Student: A lone tryptophan sits among methionines and basic residues at this site on a histone H2A/H2B/H3 domain-containing protein from Tritrichomonadida.

The target is: MFLSGACADNILKTVLPDVTLSSMGLMDLNNGILLLIDRITNNIAPLVEMKAEEVELALHHFLPENLIEAAKTAANAAVQKFTSSGAKIEKCEEKDFPLDDLLSRLREKYHSVRINENTVVYMASCIETAVAELLKACGEKAMTQNRKQISRMDVKWVLANNFEIAPFFT

The starting minibinder is: PIKQIIAESERVFMGGSNDVAEHKRLLAEAEAILANSAGEDPMDIAYLKEAIDDFRQSIEGAES

Computed backbone of the complex, before any changes:
């Protein structure tokens, strides 16, 4: 499972602080995240180095403009913060976005290509932005039926009916 | 029977129904099936437990 329940809960709290995510909903979310990672990487063909610009261009192949702009804005800010802090990608705590796992997955796929840590941070922030929007839509769906917990049916419903968000995760 | 109640819960929550009487009827049926679910597929049991939670929350929220 790529994203932990604790990390998903932290992201969810930024958009809907009174809503929780069920364990079955977390499973469906993670399946969608793995598909998003695959879609991004399948649209990148790096020769020597994978750069953040290649991630940005990959997003334009399958996503609506408004969500791409939100993701780009967040990702540029995250990279600025990462570079100005001098940080390195290390083993991540369970509650944090798994930058180390993402970096490892990219290295496995592109083992002959240098993967800049800024690119991993950029991609992670794009994924977080997309996840935040998905969870917000799922929670709003649950609330239309008087619930405050996102279930697998809410995730499934959003991915079947929300054409601004579904392209990220399908 | 377990797969049938799971399918009914999917219809209700994918379809957006807020019919409290229907939710209460399906909840009672789901709880009875769960009580007699020894030997069923663990994944089906997990789906049924989530459906029960969804019915309970929907009923509680509608009556609050």
């Amino acid at each position: 499972m790529f994203l932990s329940g604790a990390c998903a809960d932290n992201i969810l709290k930024t958009v809907l602080p009174d809503v929780t995510l069920s364990s079955m909903g977390l499973m469906d979310l993670n399946n969608g995240i793995l598909l998003l990672i695959d879609r991004i990487t399948n649209n990148i063909a790096p020769l020597v180095e994978m750069k953040a610009e290649e991630v940005e261009l990959a997003l334009h192949h399958f996503l609506p403009e408004n969500l791409i702009e939100a993701a780009k804005t967040a990702a540029n800010a995250a990279v600025q913060k990462f570079t100005s802090s001098g940080a390195k990608i290390e083993k991540c705590e369970e509650k944090d976005f798994p930058l180390d796992d993402l970096l490892s997955r990219l290295r496995e796929k592109y083992h002959s290509v240098r993967i800049n840590e800024n690119t991993v941070v950029y991609m992670a922030s794009c994924i977080e932005t997309a996840v935040a929007e998905l969870l917000k839509a799922c929670g709003e769906k649950a609330m239309t039926q008087n619930r405050k917990q996102i279930s697998r049916m809410d995730v499934k419903w959003v991915l079947a009916n929300n054409f601004e968000i579904a392209p990220f995760f399908t | 029977p377990i797969k049938q109640i799971i399918a009914e819960s999917e219809r209700v929550f994918m379809g957006g129904s807020n019919d409290v009487a229907e939710h209460k009827r399906l909840l009672a049926e789901a709880e009875a099936i769960l009580a007699n679910s020894a030997g069923e597929d663990p994944m089906d049991i997990a789906y049924l437990k989530e459906a029960i939670d969804d019915f309970r929350q929907s009923i509680e929220g509608a009556e609050s």

How should I read the swaps?

Tutor: Every structure and outcome is computed, with no experimental confirmation. Each variant alters the best design so far and is compared with it. Swapped residues are the binder's, and their contact partners are the target's.

Student: Take phenylalanine 13 to methionine with glutamate 50 to arginine. Phe13, in helix 1, rests against target Arg147 and Met153. Glu50, in helix 3, hydrogen-bonds to Ser22 and forms a salt bridge with Arg152.

Tutor: The variant comes out far behind in the prediction, with no reliable placement. Arginine may repel target Arg152, though either swap could be responsible.

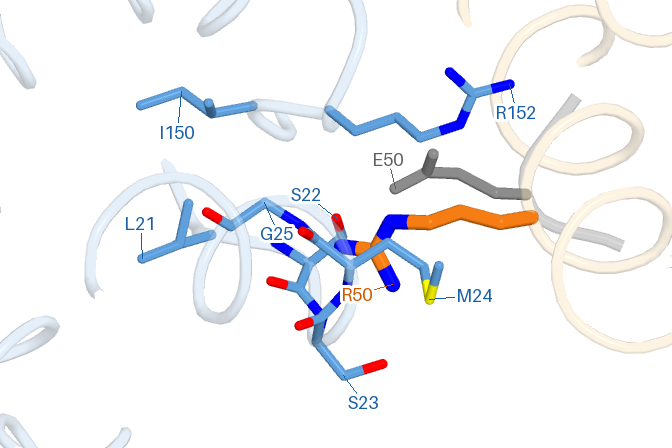
Glutamate 50 to arginine, overlaid on the earlier pose near target Ser22 and Arg152, with the old side chain gray, the new orange and target residues blue. In every panel, a dashed line is a polar contact in that particular model; the text counts only contacts that most of the models share.

Student: What about glutamate 50 to isoleucine with aspartate 54 to tyrosine? Asp54 pairs with target Arg147 and hydrogen-bonds to Ser151.

Tutor: They are predicted to diminish binding sharply. The pose becomes uncertain, perhaps because two bulky, uncharged groups suit this polar patch poorly.

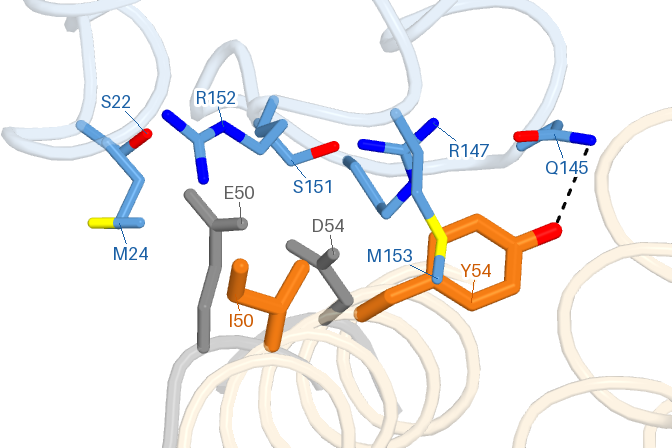
Glutamate 50 to isoleucine and aspartate 54 to tyrosine, near target Arg147, Ser151 and Arg152.

Student: And glutamate 10 to proline with glutamine 57 to isoleucine? Glu10 pairs with target Arg152, while Gln57 hydrogen-bonds to the backbone of Lys148 and Gln149.

Tutor: This underperforms badly in silico and finds no dependable pose. Proline probably disturbs helix 1, and isoleucine's side chain cannot form hydrogen bonds.

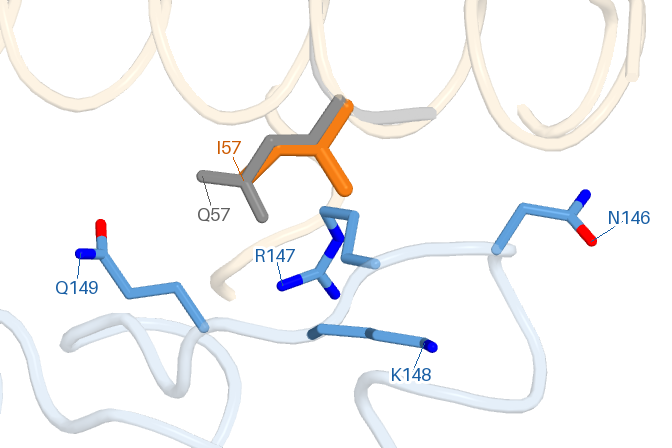
Glutamine 57 to isoleucine, overlaid on the earlier pose near target Lys148 and Gln149.

Student: How about phenylalanine 13 to proline with asparagine 18 to tyrosine? Asn18, in a loop, bonds to target Thr144's backbone and leans on Gln145.

Tutor: The pair is expected to reduce affinity greatly. No trustworthy arrangement emerges; a distorted helix or a lost loop contact could be why.

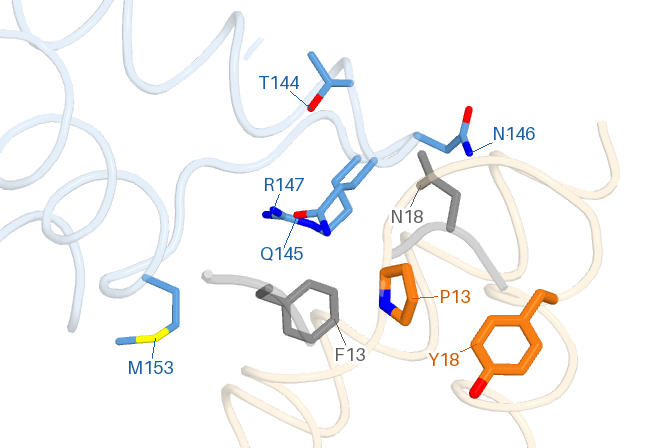
Phenylalanine 13 to proline and asparagine 18 to tyrosine, overlaid on the earlier pose near target Thr144, Gln145 and Met153.

Student: Consider alanine 46 to proline with tyrosine 47 to arginine. Ala46 grazes target Met24, and Tyr47 lies against Met24 and Arg152.

Tutor: In the prediction, it comes out far behind. Arg47 still meets target Met24 but brings positive charge close to Arg152. Repulsion and a proline within helix 3 may both contribute.

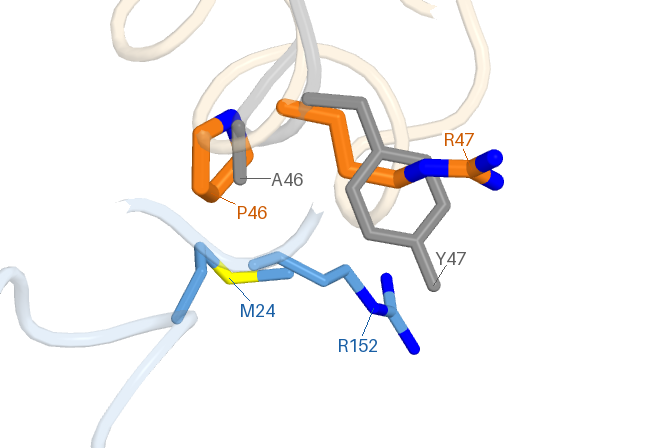
Alanine 46 to proline and tyrosine 47 to arginine, beside target Met24 and Arg152.

Student: What of glutamate 50 to valine with glycine 61 to alanine? Gly61 only brushes target Asn146.

Tutor: That underperforms heavily in silico, leaving the pose unresolved. Valine lacks glutamate's polar reach and favors helices less, although its effect isn't isolated.

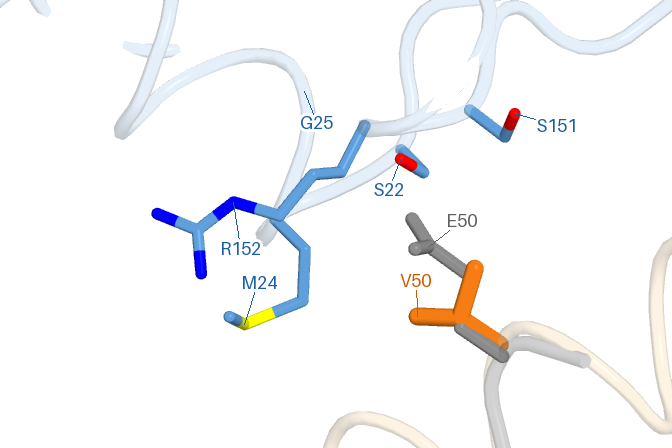
Glutamate 50 to valine, near target Ser22, Met24 and Arg152.

Student: Both binder glutamates pair with target Arg152. What follows from glutamate 10 to aspartate with glutamate 50 to lysine?

Tutor: Binding is predicted to diminish steeply, and the binder has no convincing placement. Shortening one acid and reversing the other's charge plausibly disrupts those pairings.

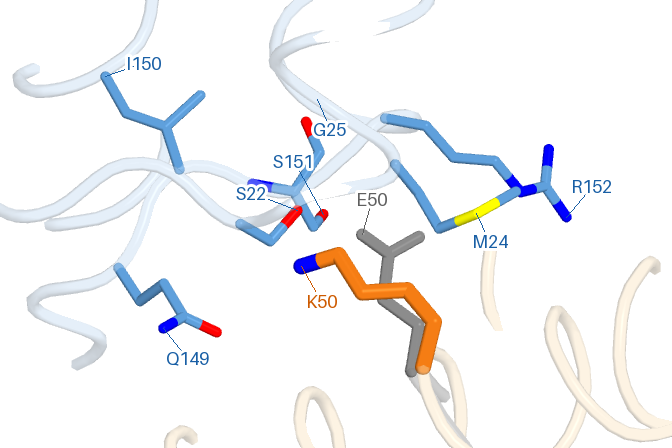
Glutamate 50 to lysine, overlaid on the earlier pose near target Ser151 and Arg152.

Student: And at the same positions, glutamate 10 to lysine with glutamate 50 to glutamine?

Tutor: This is expected to reduce affinity severely, again without a settled pose. Glutamine can still hydrogen-bond, but the combined shift toward positive charge probably suits this basic site poorly.

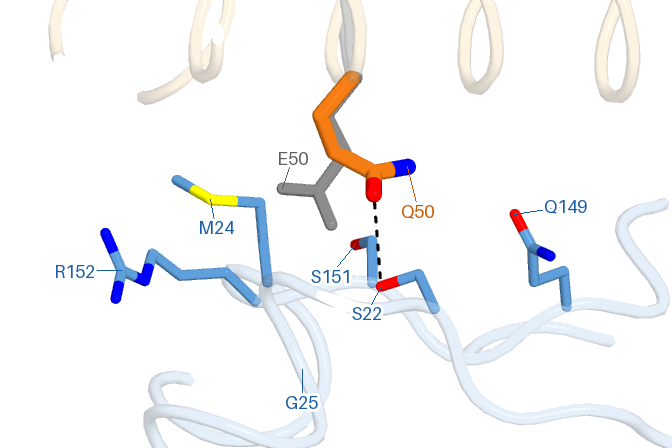
Glutamate 50 to glutamine, near target Ser22 and Arg152.

Student: What about phenylalanine 13 to tyrosine, against target Arg147 and Met153, with glutamate 50 to serine?

Tutor: It comes out far behind in the prediction. Tyr13 keeps the old contacts and adds packing against target Gln145, whereas Ser50 makes no lasting contact. That points to serine being too short, without proving it.

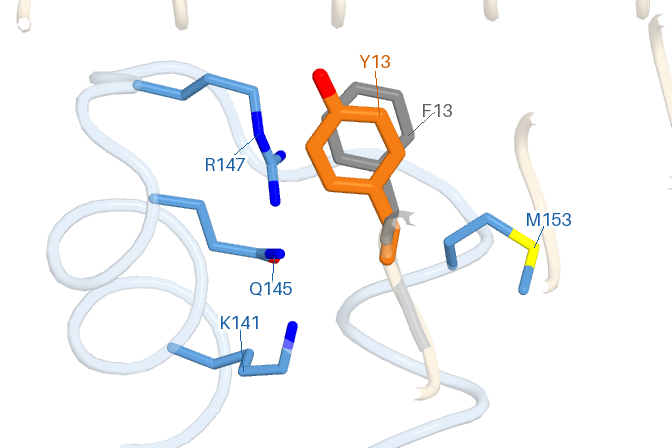
Phenylalanine 13 to tyrosine, among target Lys141, Gln145, Arg147 and Met153.

Student: Take histidine 23 to phenylalanine with aspartate 54 to serine. His23, in helix 2, has no stable target contact, and Asp54 has its salt bridge to Arg147.

Tutor: This outperforms the starting design in silico, so both swaps carry forward. Ser54 only skims the target, while binder Met43 gains packing against Met24, and Glu50 against Ser22. A smaller residue may let helix 3 settle differently, but neither swap can take sole credit.

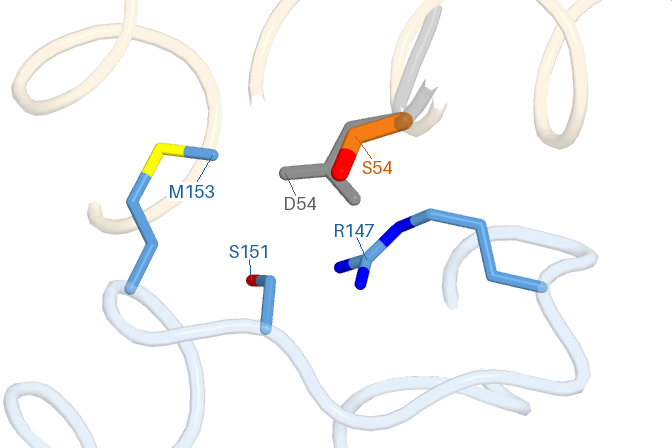
Aspartate 54 to serine, near target Arg147, Ser151 and Met153.

Student: Glu10 now pairs with target Lys156 and touches Met153. What does glutamate 10 to arginine do alone?

Tutor: It is predicted to diminish binding. Arg10 still touches target Met153 but loses the salt bridge, suggesting that negative charge matters here.

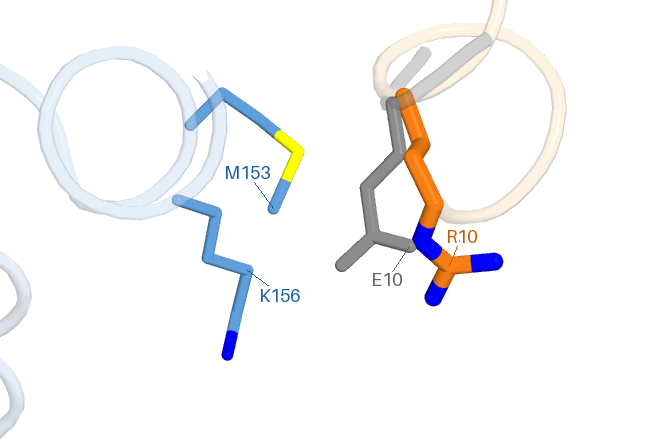
Glutamate 10 to arginine, beside target Met153 and Lys156.

Student: And serine 58 to leucine with alanine 62 to aspartate? Ser58 hydrogen-bonds to target Gln145's backbone, and Ala62 just reaches Asn146.

Tutor: They underperform by a wide margin in silico. Leu58 rests on target Gln145 without that bond, and Asp62 finds no steady partner. Binder Phe13 loses its backbone bonds and Glu10 its salt bridge, so leucine's bulk may be shifting the interface.

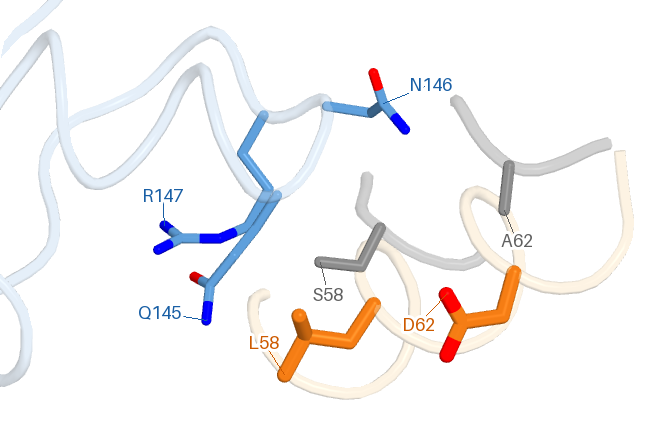
Serine 58 to leucine and alanine 62 to aspartate, near target Gln145, Asn146 and Arg147.

Student: Ala51, in helix 3, hardly reaches target Met153. How does alanine 51 to lysine fare?

Tutor: It is expected to reduce affinity. Lys51 packs against target Met153, but binder Glu10 and Tyr47 stop doing so. The long, charged chain may crowd its neighbors out.

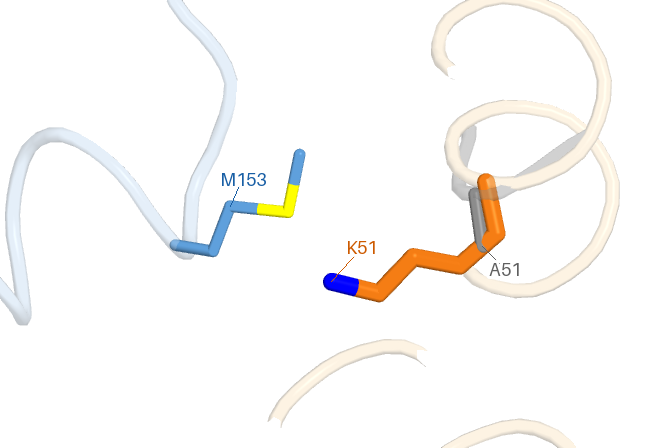
Alanine 51 to lysine, beside target Met153.

Student: What about serine 9 to glutamine with tyrosine 47 to methionine? Ser9 grazes target Met153, and Tyr47 now covers Met24, Arg152 and Met153.

Tutor: The prediction is about level, so neither is kept. Gln9 gains packing against target Met153, while Met47 retains only Met24. Gains and losses may cancel.

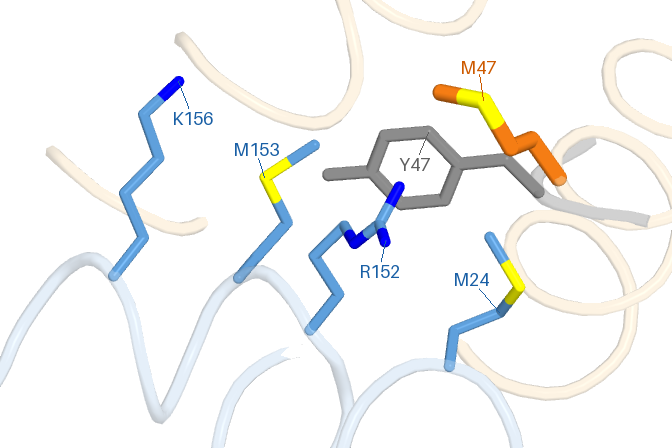
Tyrosine 47 to methionine, near target Met24, Arg152 and Met153.

Student: Consider methionine 14 to glutamate. Met14 lies against target Lys156 and Trp157, with a backbone hydrogen bond to the tryptophan.

Tutor: That swap is predicted to diminish binding greatly. Glu14 keeps the Trp157 contacts but loses the packing against Lys156. Despite the lysine's charge, this spot seems to prefer a nonpolar side chain.

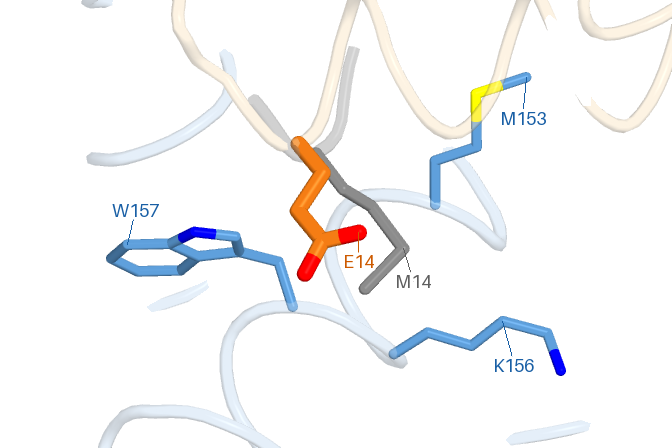
Methionine 14 to glutamate, beside target Lys156 and Trp157.

Student: And glutamate 29 to arginine, in helix 2, with phenylalanine 55 to tyrosine, in helix 3? Neither old residue consistently touches the target.

Tutor: The variant comes out ahead in the prediction and becomes the best design so far. The new residues make no steady contact either, so the contacts don't explain the gain.

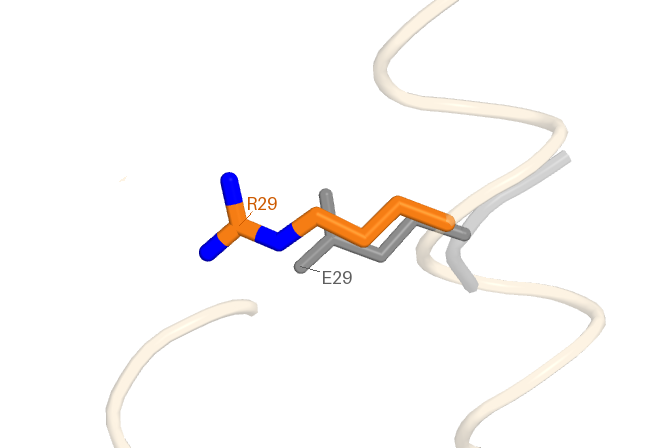
Glutamate 29 to arginine, with no target residue close enough to draw.

Student: What of alanine 51 to isoleucine, where alanine still only brushes target Met153?

Tutor: It is expected to enhance affinity, and it carries forward. Ile51 packs against target Met153, and binder Glu50 gains a bond to Met24's backbone. A compact hydrophobic group probably fills this space better than alanine or charged lysine.

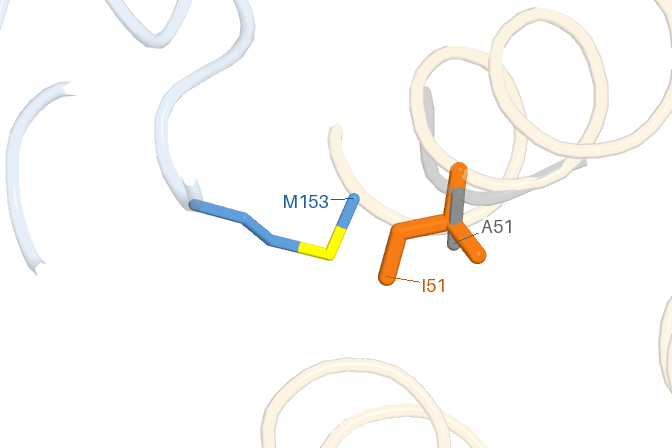
Alanine 51 to isoleucine, beside target Met153.

Student: How about glutamate 50 to histidine? Glu50 now hydrogen-bonds to target Ser22 and the backbones of Met24 and Arg152, without its original salt bridge.

Tutor: Predicted binding is essentially unchanged, and glutamate stays. His50 keeps the Arg152 backbone bond and packing against Met24 and Ser151. New hydrogen bonds from binder Gln57 and Ser58 may offset its losses. A negative charge therefore seems dispensable here, at least in this design.

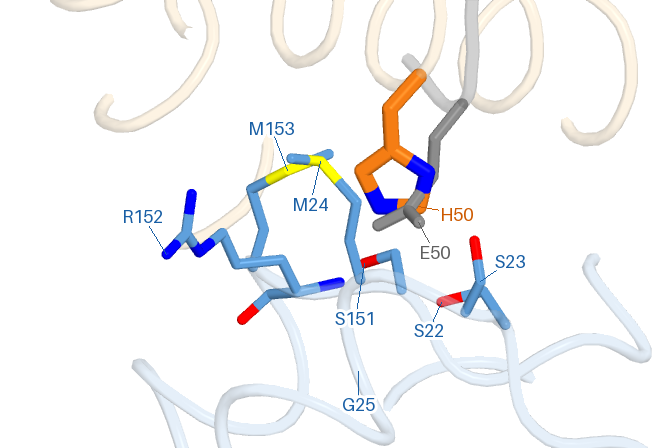
Glutamate 50 to histidine, near target Ser22, Met24, Ser151 and Arg152.

Student: And alanine 46 to glutamine, where alanine lightly touches target Met24?

Tutor: It performs about equally in silico and isn't kept. Gln46 packs against target Met24, but binder Glu50 trades contacts with Ser151 and Arg152 for a bond to Ser23's backbone, perhaps an even exchange.

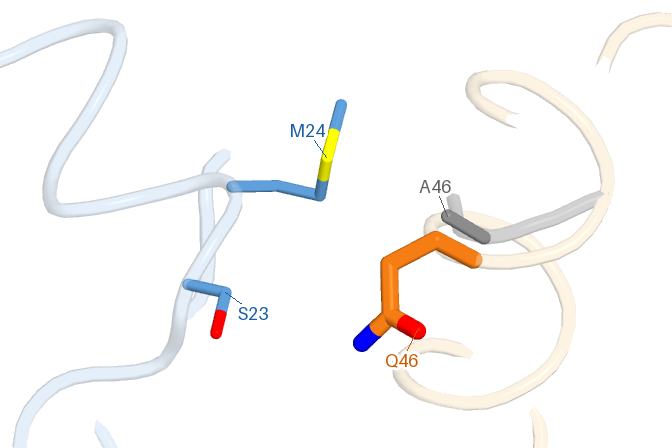
Alanine 46 to glutamine, beside target Ser23 and Met24.

Student: Which design is best overall?

Tutor: The one combining histidine 23 to phenylalanine, glutamate 29 to arginine, alanine 51 to isoleucine, aspartate 54 to serine and phenylalanine 55 to tyrosine. It comes out far ahead of the start in the prediction, with a confidently modelled interface.

Its sequence is: PIKQIIAESERVFMGGSNDVAEFKRLLARAEAILANSAGEDPMDIAYLKEIIDSYRQSIEGAES

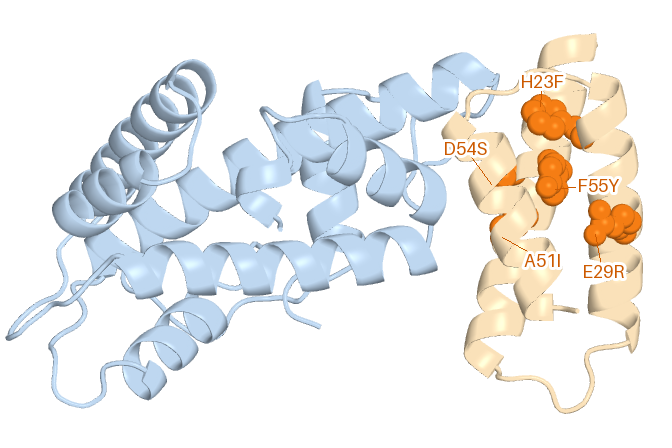
The final complex, with the target pale blue, the binder pale orange and side chains that differ from the start as orange spheres.

Student: So what does this target want from a binder?

Tutor: The predictions favor hydrophobic packing bordered by hydrogen bonds. Binder Phe13, Met14, Tyr47 and Ile51 surround target Met153, with Met14 also reaching Trp157, while binder Met43 and Tyr47 cover target Met24. Single swaps support nonpolar side chains at 14 and 51, and an acid at 10 facing target Lys156.

Position 50 appears to need a polar side chain that reaches target Arg152's backbone, as glutamate and histidine do. Binder Asn18, Gln57 and Ser58 bond to the target backbone between Thr144 and Gln149, and a small serine is accommodated at 54.

The predictions disfavor positive charge at 10 or 51 and an acid at 14. With less certainty, because the swaps come in pairs, they also argue against helix prolines, arginine at 47, bulk at 58, and strongly basic, short or hydrophobic residues at 50.